Target, a tetratricopeptide repeat protein from a Marinimicrobia bacterium: MSKEINKINELLKIYPQDVVLMISLAQAYFDNKDYQKAVDTSREILQINPDYSVAYRILGRALVKTEELTDAIKTYKKGIVVAGKNGDLQVAKEMTVFLGRLEKN

Starting nanobody (VHH): QVQLVESGGGLVQPGGSLRLSCAASRSLSDILRMGWYRQAPGKERESVASHLRGGSTFYADSVKGRFTISRDNAKNTVYLQMNSLKPEDTAVYYCTTIADDEDPASWGQGTQVTVSS

A model of the two together, with the target as the first chain:
Amino acid sequence: MSKEINKINELLKIYPQDVVLMISLAQAYFDNKDYQKAVDTSREILQINPDYSVAYRILGRALVKTEELTDAIKTYKKGIVVAGKNGDLQVAKEMTVFLGRLEKN
Amino acid sequence: QVQLVESGGGLVQPGGSLRLSCAASRSLSDILRMGWYRQAPGKERESVASHLRGGSTFYADSVKGRFTISRDNAKNTVYLQMNSLKPEDTAVYYCTTIADDEDPASWGQGTQVTVSS
């Protein structure tokens, strides 16, 4: 297990539900190829803050890696709307590209 | 042991800018994650920004679009560029790192940022 993941989890015991720590953890799980934990963590973030645009990007990417493509498509579609509303234009553009790749199949 | 020294805080008017620096006592290449936290009077410490070794950056919604975390490996320094400052940003700002061979995470002493008319 990555030392980064372990240390972020220790900080989350002190600062539970800290979205910046949680999104860092989700990304660290993804980078360590622990895609199911990236999915689970991203979903927890969205329960706390459903307007946190970056969580949709990580969740969608992780769902592709776990081959849950129907959920990935739904996630990207929702994330594009949220990111657009928030003015997170680069994140919206990235998810639009990812969505297009999935719908070509 | 990573020692961290924050600087660059001060008094600034609303709408102003500050750049915080966090000098590390060792190479940033050994550091897995860098972060900035802040603590306002009477509030709990909260994370503001995170920078993973892989280059990913993340921000609290309250500062997104206004603050930018970055690193300069040649100077062993982490920065927090703070633009469009608001009175709500008034806090002591702390730099923190997670190094590969350190347990627990390292913290700096903090630098005061005051945003007031």

The site is largely helical, with adjoining loops. In the starting complex, the binder's CDR1 and CDR3 meet the target's N-terminal helix, CDR2 lies over target Ser24 and Gln27, and framework residues reach the loops. Numbering is sequential along each chain and follows no antibody scheme.

All structures and binding changes here are computed, not measured. Each variant is built from, and compared with, the best design so far, called the reference.

The predicted interaction between the target and the p.Phe58Val variant suffers greatly. Binder Phe58, in CDR2, rests against target Ile23, Ser24, Gln27, Val54 and Ile58. Valine yields no reliable binding geometry, perhaps because it cannot span this largely hydrophobic patch.

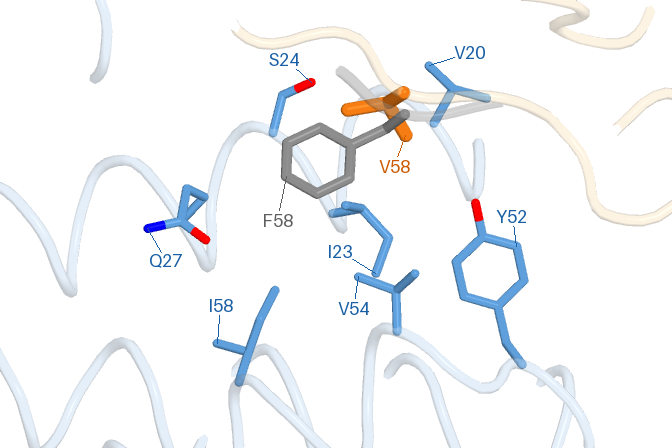
The p.Phe58Val site, with the old side chain in gray, the new in orange, and target residues including Ile23, Val54 and Ile58 in blue. Dashes in these pictures mark polar contacts in a single prediction; some don't hold up in repeat predictions, and the text doesn't count them.

For p.Leu52Val, the computed consequence for complex formation is a large loss. Binder Leu52, also in CDR2, lies against target Ser24 and Gln27. The variant cannot be placed with confidence; the shorter, β-branched valine may fail to reach that helix.

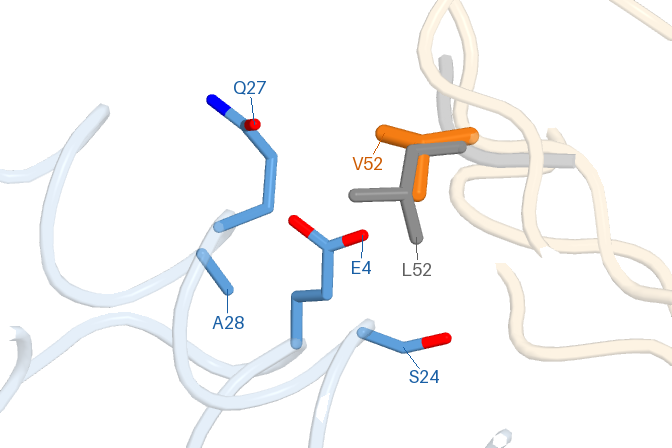
The p.Leu52Val variant overlaid on the reference pose, near target Ser24 and Gln27.

The predicted affinity of p.Leu52Phe comes out far behind the reference. Leucine's packing with target Ser24 and Gln27 again gives way to an uncertain arrangement. Since both smaller and larger hydrophobic residues fare poorly, shape probably matters here.

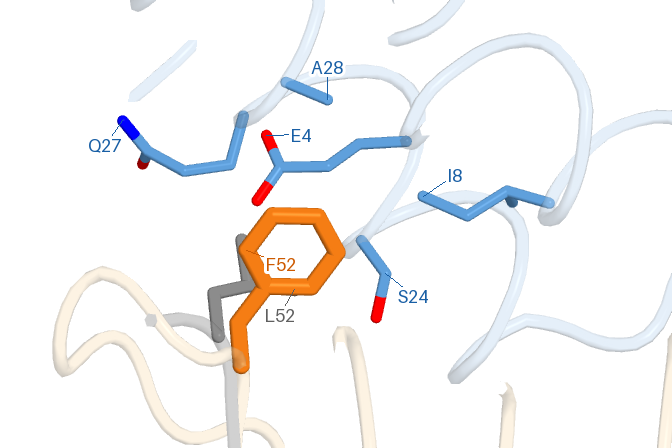
The p.Leu52Phe site with target Glu4, Ser24, Gln27 and Ala28.

With p.Ser56Tyr/p.Tyr59Val, the modelled interaction suffers severely. In the reference CDR2, Ser56 only grazes target Gln27, while Tyr59 makes a backbone hydrogen bond to target Tyr52. No dependable complex emerges, and the effects of the two mutations cannot be separated.

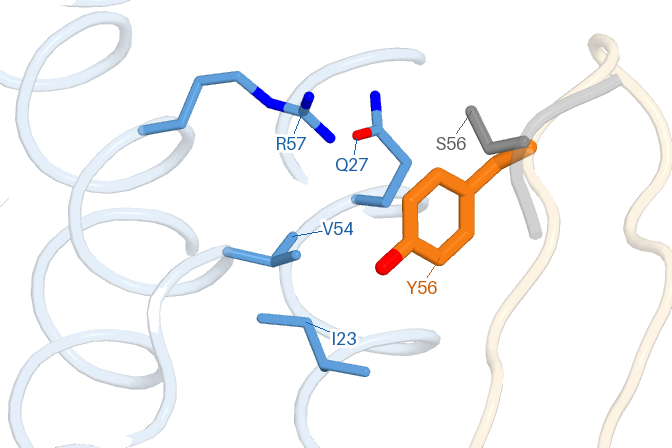
The p.Ser56Tyr mutation overlaid on the reference pose, near target Gln27 and Arg57.

The p.Ile98Tyr mutation brings a loss in predicted binding. Binder Ile98, in CDR3, sits against target Lys7, Ile8 and Leu11. Tyrosine's bulk or polar hydroxyl may suit that surface poorly in this background, but the variant's placement is too uncertain to tell.

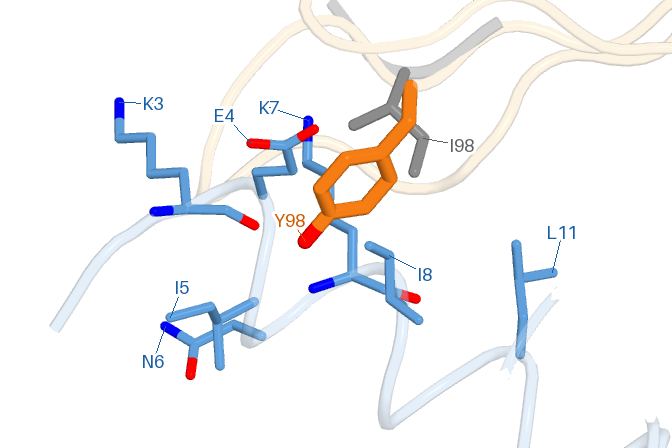
The p.Ile98Tyr variant superposed on the reference pose, beside target Lys7, Ile8 and Leu11.

In computed affinity, p.Tyr59Ile falls far behind the reference. Binder Tyr59 has a backbone hydrogen bond to target Tyr52, whereas the variant has no well-defined bound position. Isoleucine could in principle keep such a bond, so this contact does not explain the loss.

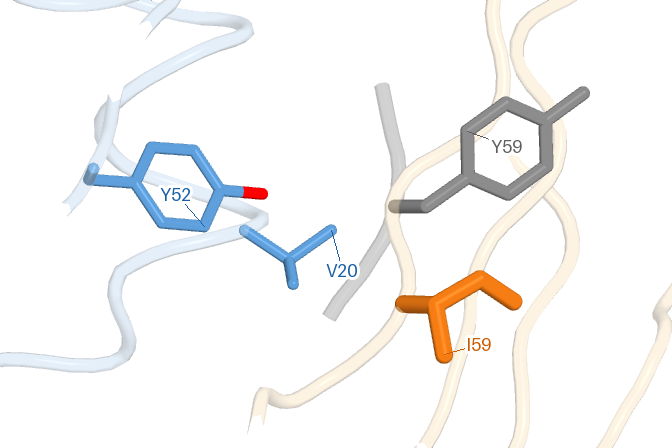
The p.Tyr59Ile site with target Val20 and Tyr52.

The predicted interaction with p.Phe58Leu/p.Ile98Glu is much weaker, and its geometry is unresolved. The binder gives up its ring beside target Ile23, Val54 and Ile58, and acquires a charge where it met target Ile8 and Leu11. Either change could disturb hydrophobic packing.

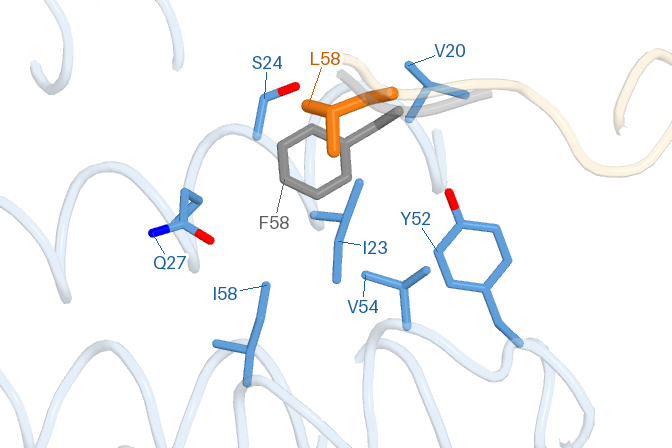
The p.Phe58Leu mutation overlaid on the reference pose, near target Ile23, Val54 and Ile58.

For p.Phe58Met, the expected consequence is a large loss of binding. Methionine is hydrophobic and flexible, yet gives no credible complex. The patch around target Ile23 and Val54 may need the flat, rigid surface of phenylalanine.

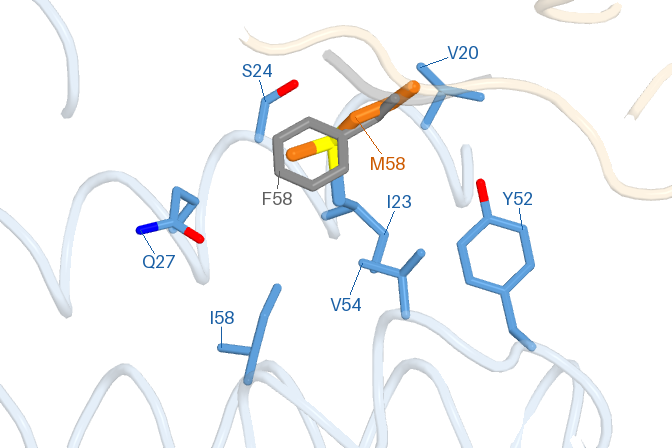
The p.Phe58Met site with target Ile23, Gln27, Val54 and Ile58.

The predicted affinity of p.Gly54Ser comes out ahead of the reference. Binder Gly54, in CDR2, has no consistent partner, whereas serine forms a hydrogen bond to target Asp31. A small hydroxyl suits a carboxylate, and this bond plausibly outweighs the loss of the backbone bond between binder Ala99 and target Lys7. The variant becomes the reference.

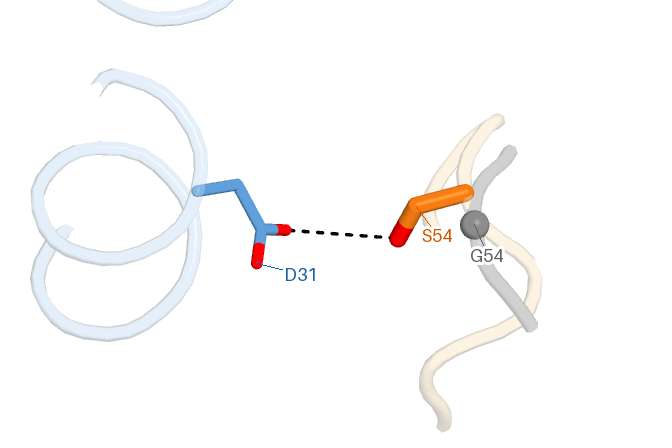
The p.Gly54Ser site with target Asp31.

With p.Ala99Glu/p.Asp103Glu, the modelled interaction suffers greatly. Both original CDR3 residues merely brush target Lys7, and the variant cannot be positioned reliably. Although glutamate might seem a natural partner for lysine, no benefit appears, and such light contacts leave the loss unexplained.

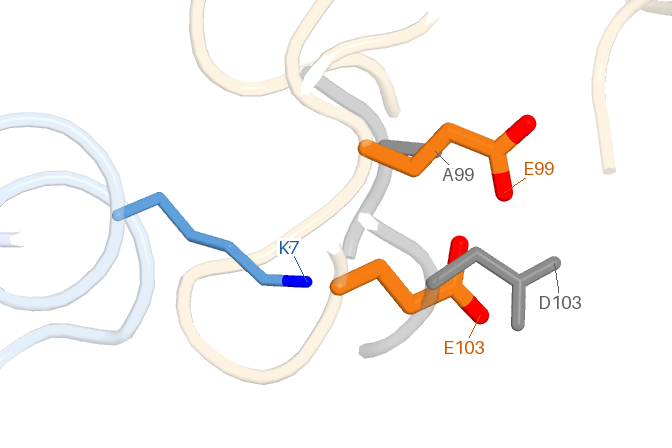
The p.Ala99Glu/p.Asp103Glu variant overlaid on the reference pose, beside target Lys7.

The p.Leu32Lys/p.Tyr59Met pair causes a large loss in predicted complex formation. Binder Leu32, in CDR1, leans on target Lys3 and Glu4, and binder Tyr59 has its backbone bond to target Tyr52. With no trustworthy structure for the variant, neither mutation can be singled out.

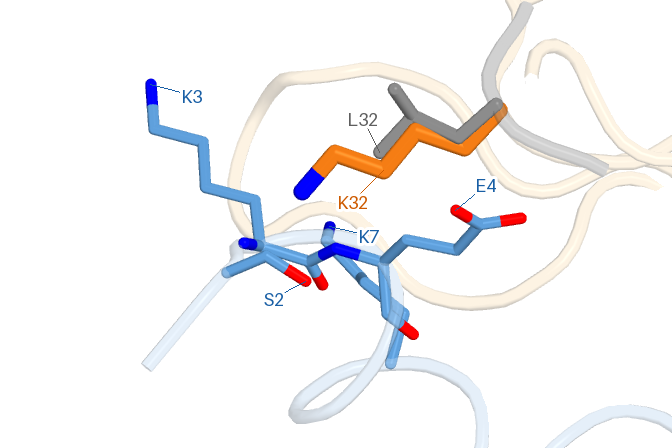
The p.Leu32Lys mutation superposed on the reference pose, near target Lys3 and Glu4.

The computed affinity of p.Leu32Asp trails the reference by a wide margin, with no settled binding mode. Leucine probably covers the aliphatic parts of target Lys3 and Glu4, something a short, charged aspartate would do poorly despite the nearby positive charge.

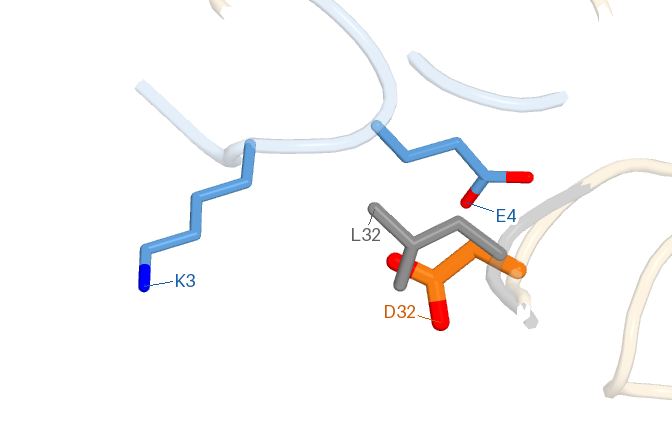
The p.Leu32Asp variant overlaid on the reference pose, beside target Lys3 and Glu4.

The predicted interaction between the target and p.Phe58Arg suffers heavily. No convincing arrangement replaces the ring's contacts with target Ile23, Val54 and Ile58. Burying a charged guanidinium group among these side chains is likely to be costly.

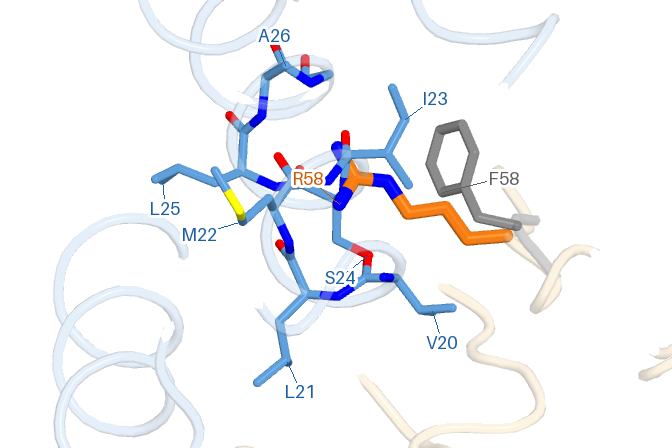
The p.Phe58Arg variant superposed on the reference pose, along the target helix from Val20 to Gln27.

For p.Ser56Lys, the computed result is a large loss of binding. Binder Ser56 makes only glancing contact with target Gln27, and the variant has no clear bound orientation. So light a contact does not account for the loss, although this part of CDR2 may have little room for a long side chain.

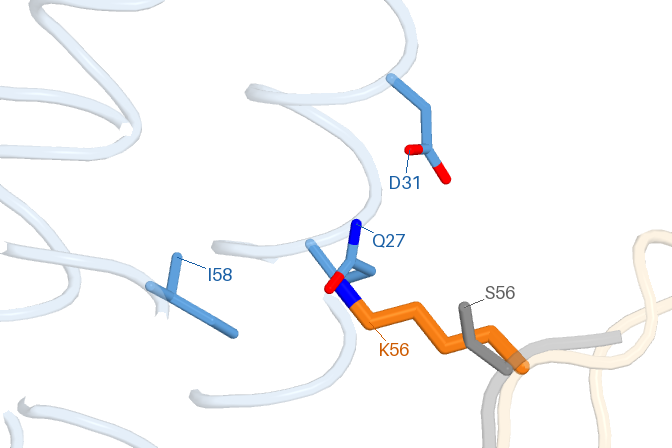
The p.Ser56Lys variant overlaid on the reference pose, near target Gln27, Asp31 and Ile58.

The predicted affinity of p.Tyr59Ala/p.Asp100Gly comes out far behind the reference. Binder Tyr59 has its backbone bond to target Tyr52, while binder Asp100, in CDR3, only skims target Lys3 in the current reference. The variant's placement is uncertain; trimming either side chain might loosen the local structure.

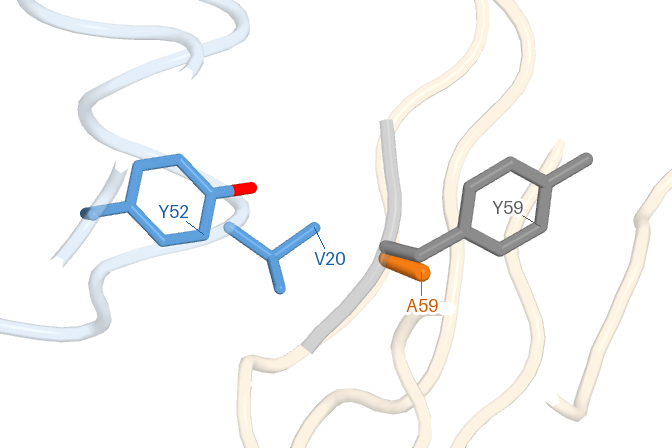
The p.Tyr59Ala site with target Val20 and Tyr52.

With p.Phe58Trp/p.Glu102Gly, the modelled interaction suffers severely, and no reliable geometry is found. In the reference, binder Phe58 covers the patch around target Ile23 and Val54, and binder Glu102, in CDR3, makes a backbone hydrogen bond to target Lys7. Tryptophan is aromatic but may be too large for the patch, while glycine could make CDR3 too flexible to hold its bond. Either mutation, or both, could be responsible.

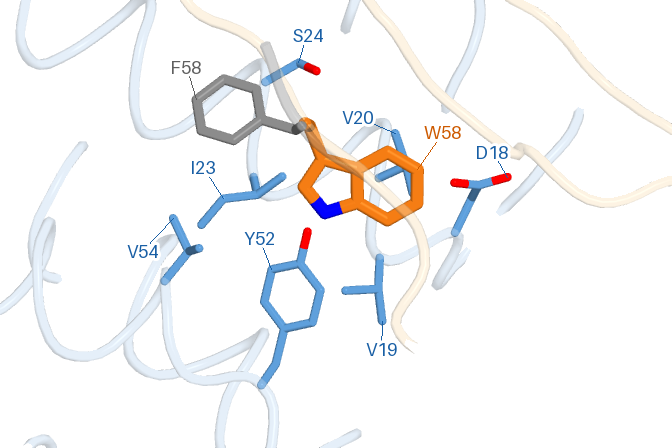
The p.Phe58Trp mutation superposed on the reference pose, near target Val20, Ile23, Tyr52 and Val54.

For p.Arg33Ile/p.Ile98Phe, the predicted consequence for complex formation is a large gain. Binder Ile33, in CDR1, rests on target Ile8 as arginine did, and binder Phe98 keeps the contacts with target Lys7 and Leu11 that isoleucine has in the reference. Elsewhere, binder Asp100 now settles against target Lys3. Because the partners of the mutated residues are unchanged, the gain may reflect a better chemical fit: isoleucine removes a charge from beside a hydrophobic residue, and phenylalanine offers a broad nonpolar face. The earlier tyrosine at position 98 carried a hydroxyl and was accompanied by Arg33, and either difference could matter. Neither mutation is tested alone, so the credit belongs to the pair, which joins Ser54 in the new reference.

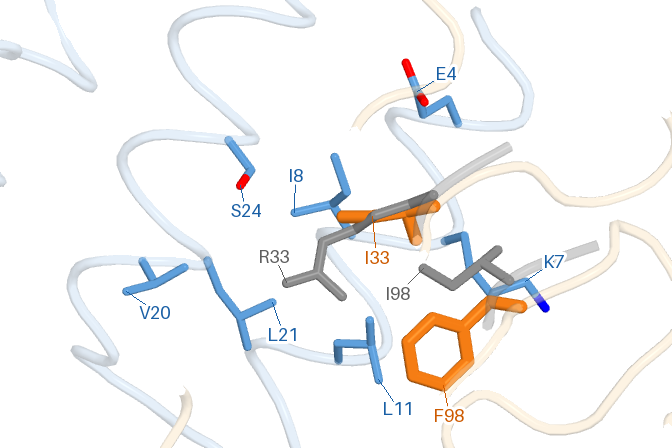
The p.Arg33Ile/p.Ile98Phe sites with target Glu4, Lys7, Ile8 and Leu11.

In computed affinity, p.Ser50Tyr/p.Tyr59Trp falls far behind the reference. Binder Ser50, in CDR2, forms a hydrogen bond to target Ser24; tyrosine gives this up and lies against target Val20 and Leu21 instead. Binder Trp59 retains the backbone bond to target Tyr52. Although binder Ile33 gains a contact with target Lys7, binder Leu52 loses its packing with target Glu4, Ser24 and Gln27. The added bulk may prop CDR2 away from the target, but the share of each mutation is unknown.

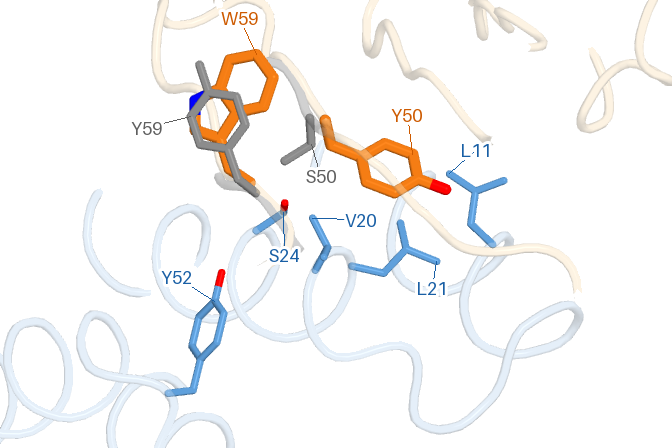
The p.Ser50Tyr/p.Tyr59Trp sites with target Val20, Leu21, Ser24 and Tyr52.

The predicted interaction between the target and the p.Met34Ala variant benefits. Neither methionine nor alanine at this CDR1 position has a lasting contact with the target. The neighboring binder Ile33, however, now forms a backbone hydrogen bond to target Glu4 and also lies against that residue. The effect therefore seems indirect, with the smaller side chain perhaps letting CDR1 sit closer to the target's N-terminal helix. This mutation is carried forward.

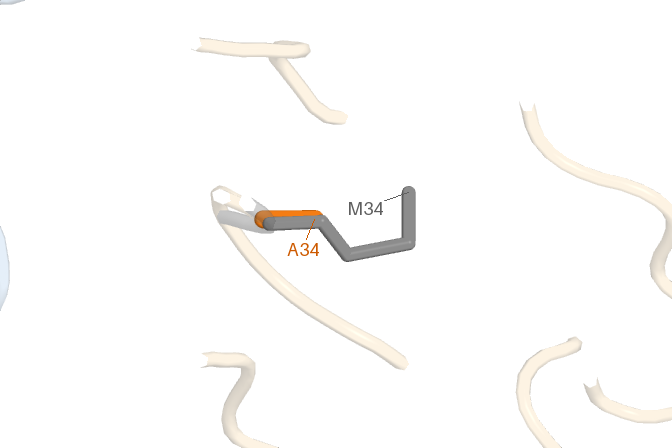
The p.Met34Ala site, with no target residue near enough to be shown.

The best design overall is p.Arg33Ile/p.Met34Ala/p.Gly54Ser/p.Ile98Phe. It has a confidently modelled interface and is predicted to bind far better than the starting nanobody.

Final sequence: QVQLVESGGGLVQPGGSLRLSCAASRSLSDILIAGWYRQAPGKERESVASHLRSGSTFYADSVKGRFTISRDNAKNTVYLQMNSLKPEDTAVYYCTTFADDEDPASWGQGTQVTVSS

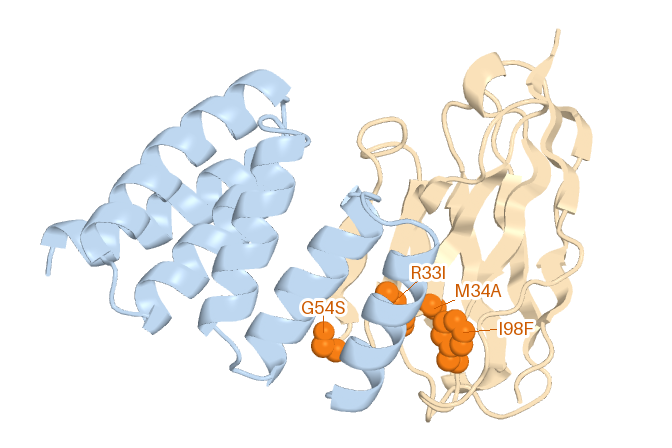
The whole final complex, with the target in pale blue, the binder in pale orange, and the side chains that differ from the start as orange spheres.

Against this target, the predictions favor a closely fitted CDR2. Binder position 58 is best left as phenylalanine, whose ring covers target Ile23, Ser24, Gln27, Val54 and Ile58, and position 52 as leucine, which spans target Glu4, Ser24, Gln27 and Ala28 in the final complex. Small polar side chains suit the surrounding positions: binder Ser50 bonds to target Ser24, binder Ser54 bonds to target Asp31, and serine is also preferred at binder position 56. Binder Tyr59 is worth keeping, since every variant that replaces it fares poorly, although only the isoleucine substitution is tested alone.

Along the target's N-terminal helix, the predictions favor nonpolar side chains despite the charges nearby. Binder Leu32 covers target Lys3 and Glu4, and binder Ile33 and Phe98, favored as a pair, cover target Glu4, Lys7, Ile8 and Leu11, with a small alanine at binder position 34 apparently helping indirectly. The framework completes the modelled interface, though no variant probes it. Binder Tyr37, Arg45 and Trp107 meet target Tyr15, binder Ser47 meets target Asp18 and Val20, binder Asp61 bonds to target Asn49, and binder Lys64 forms a salt bridge with target Asp88.

The predictions disfavor aliphatic or charged replacements for binder Phe58, a smaller or larger residue at position 52, a charge at position 32, and a long side chain at position 56. On the weaker evidence of paired mutations, they also argue against bulk at position 50 and against new glutamates or glycines in CDR3.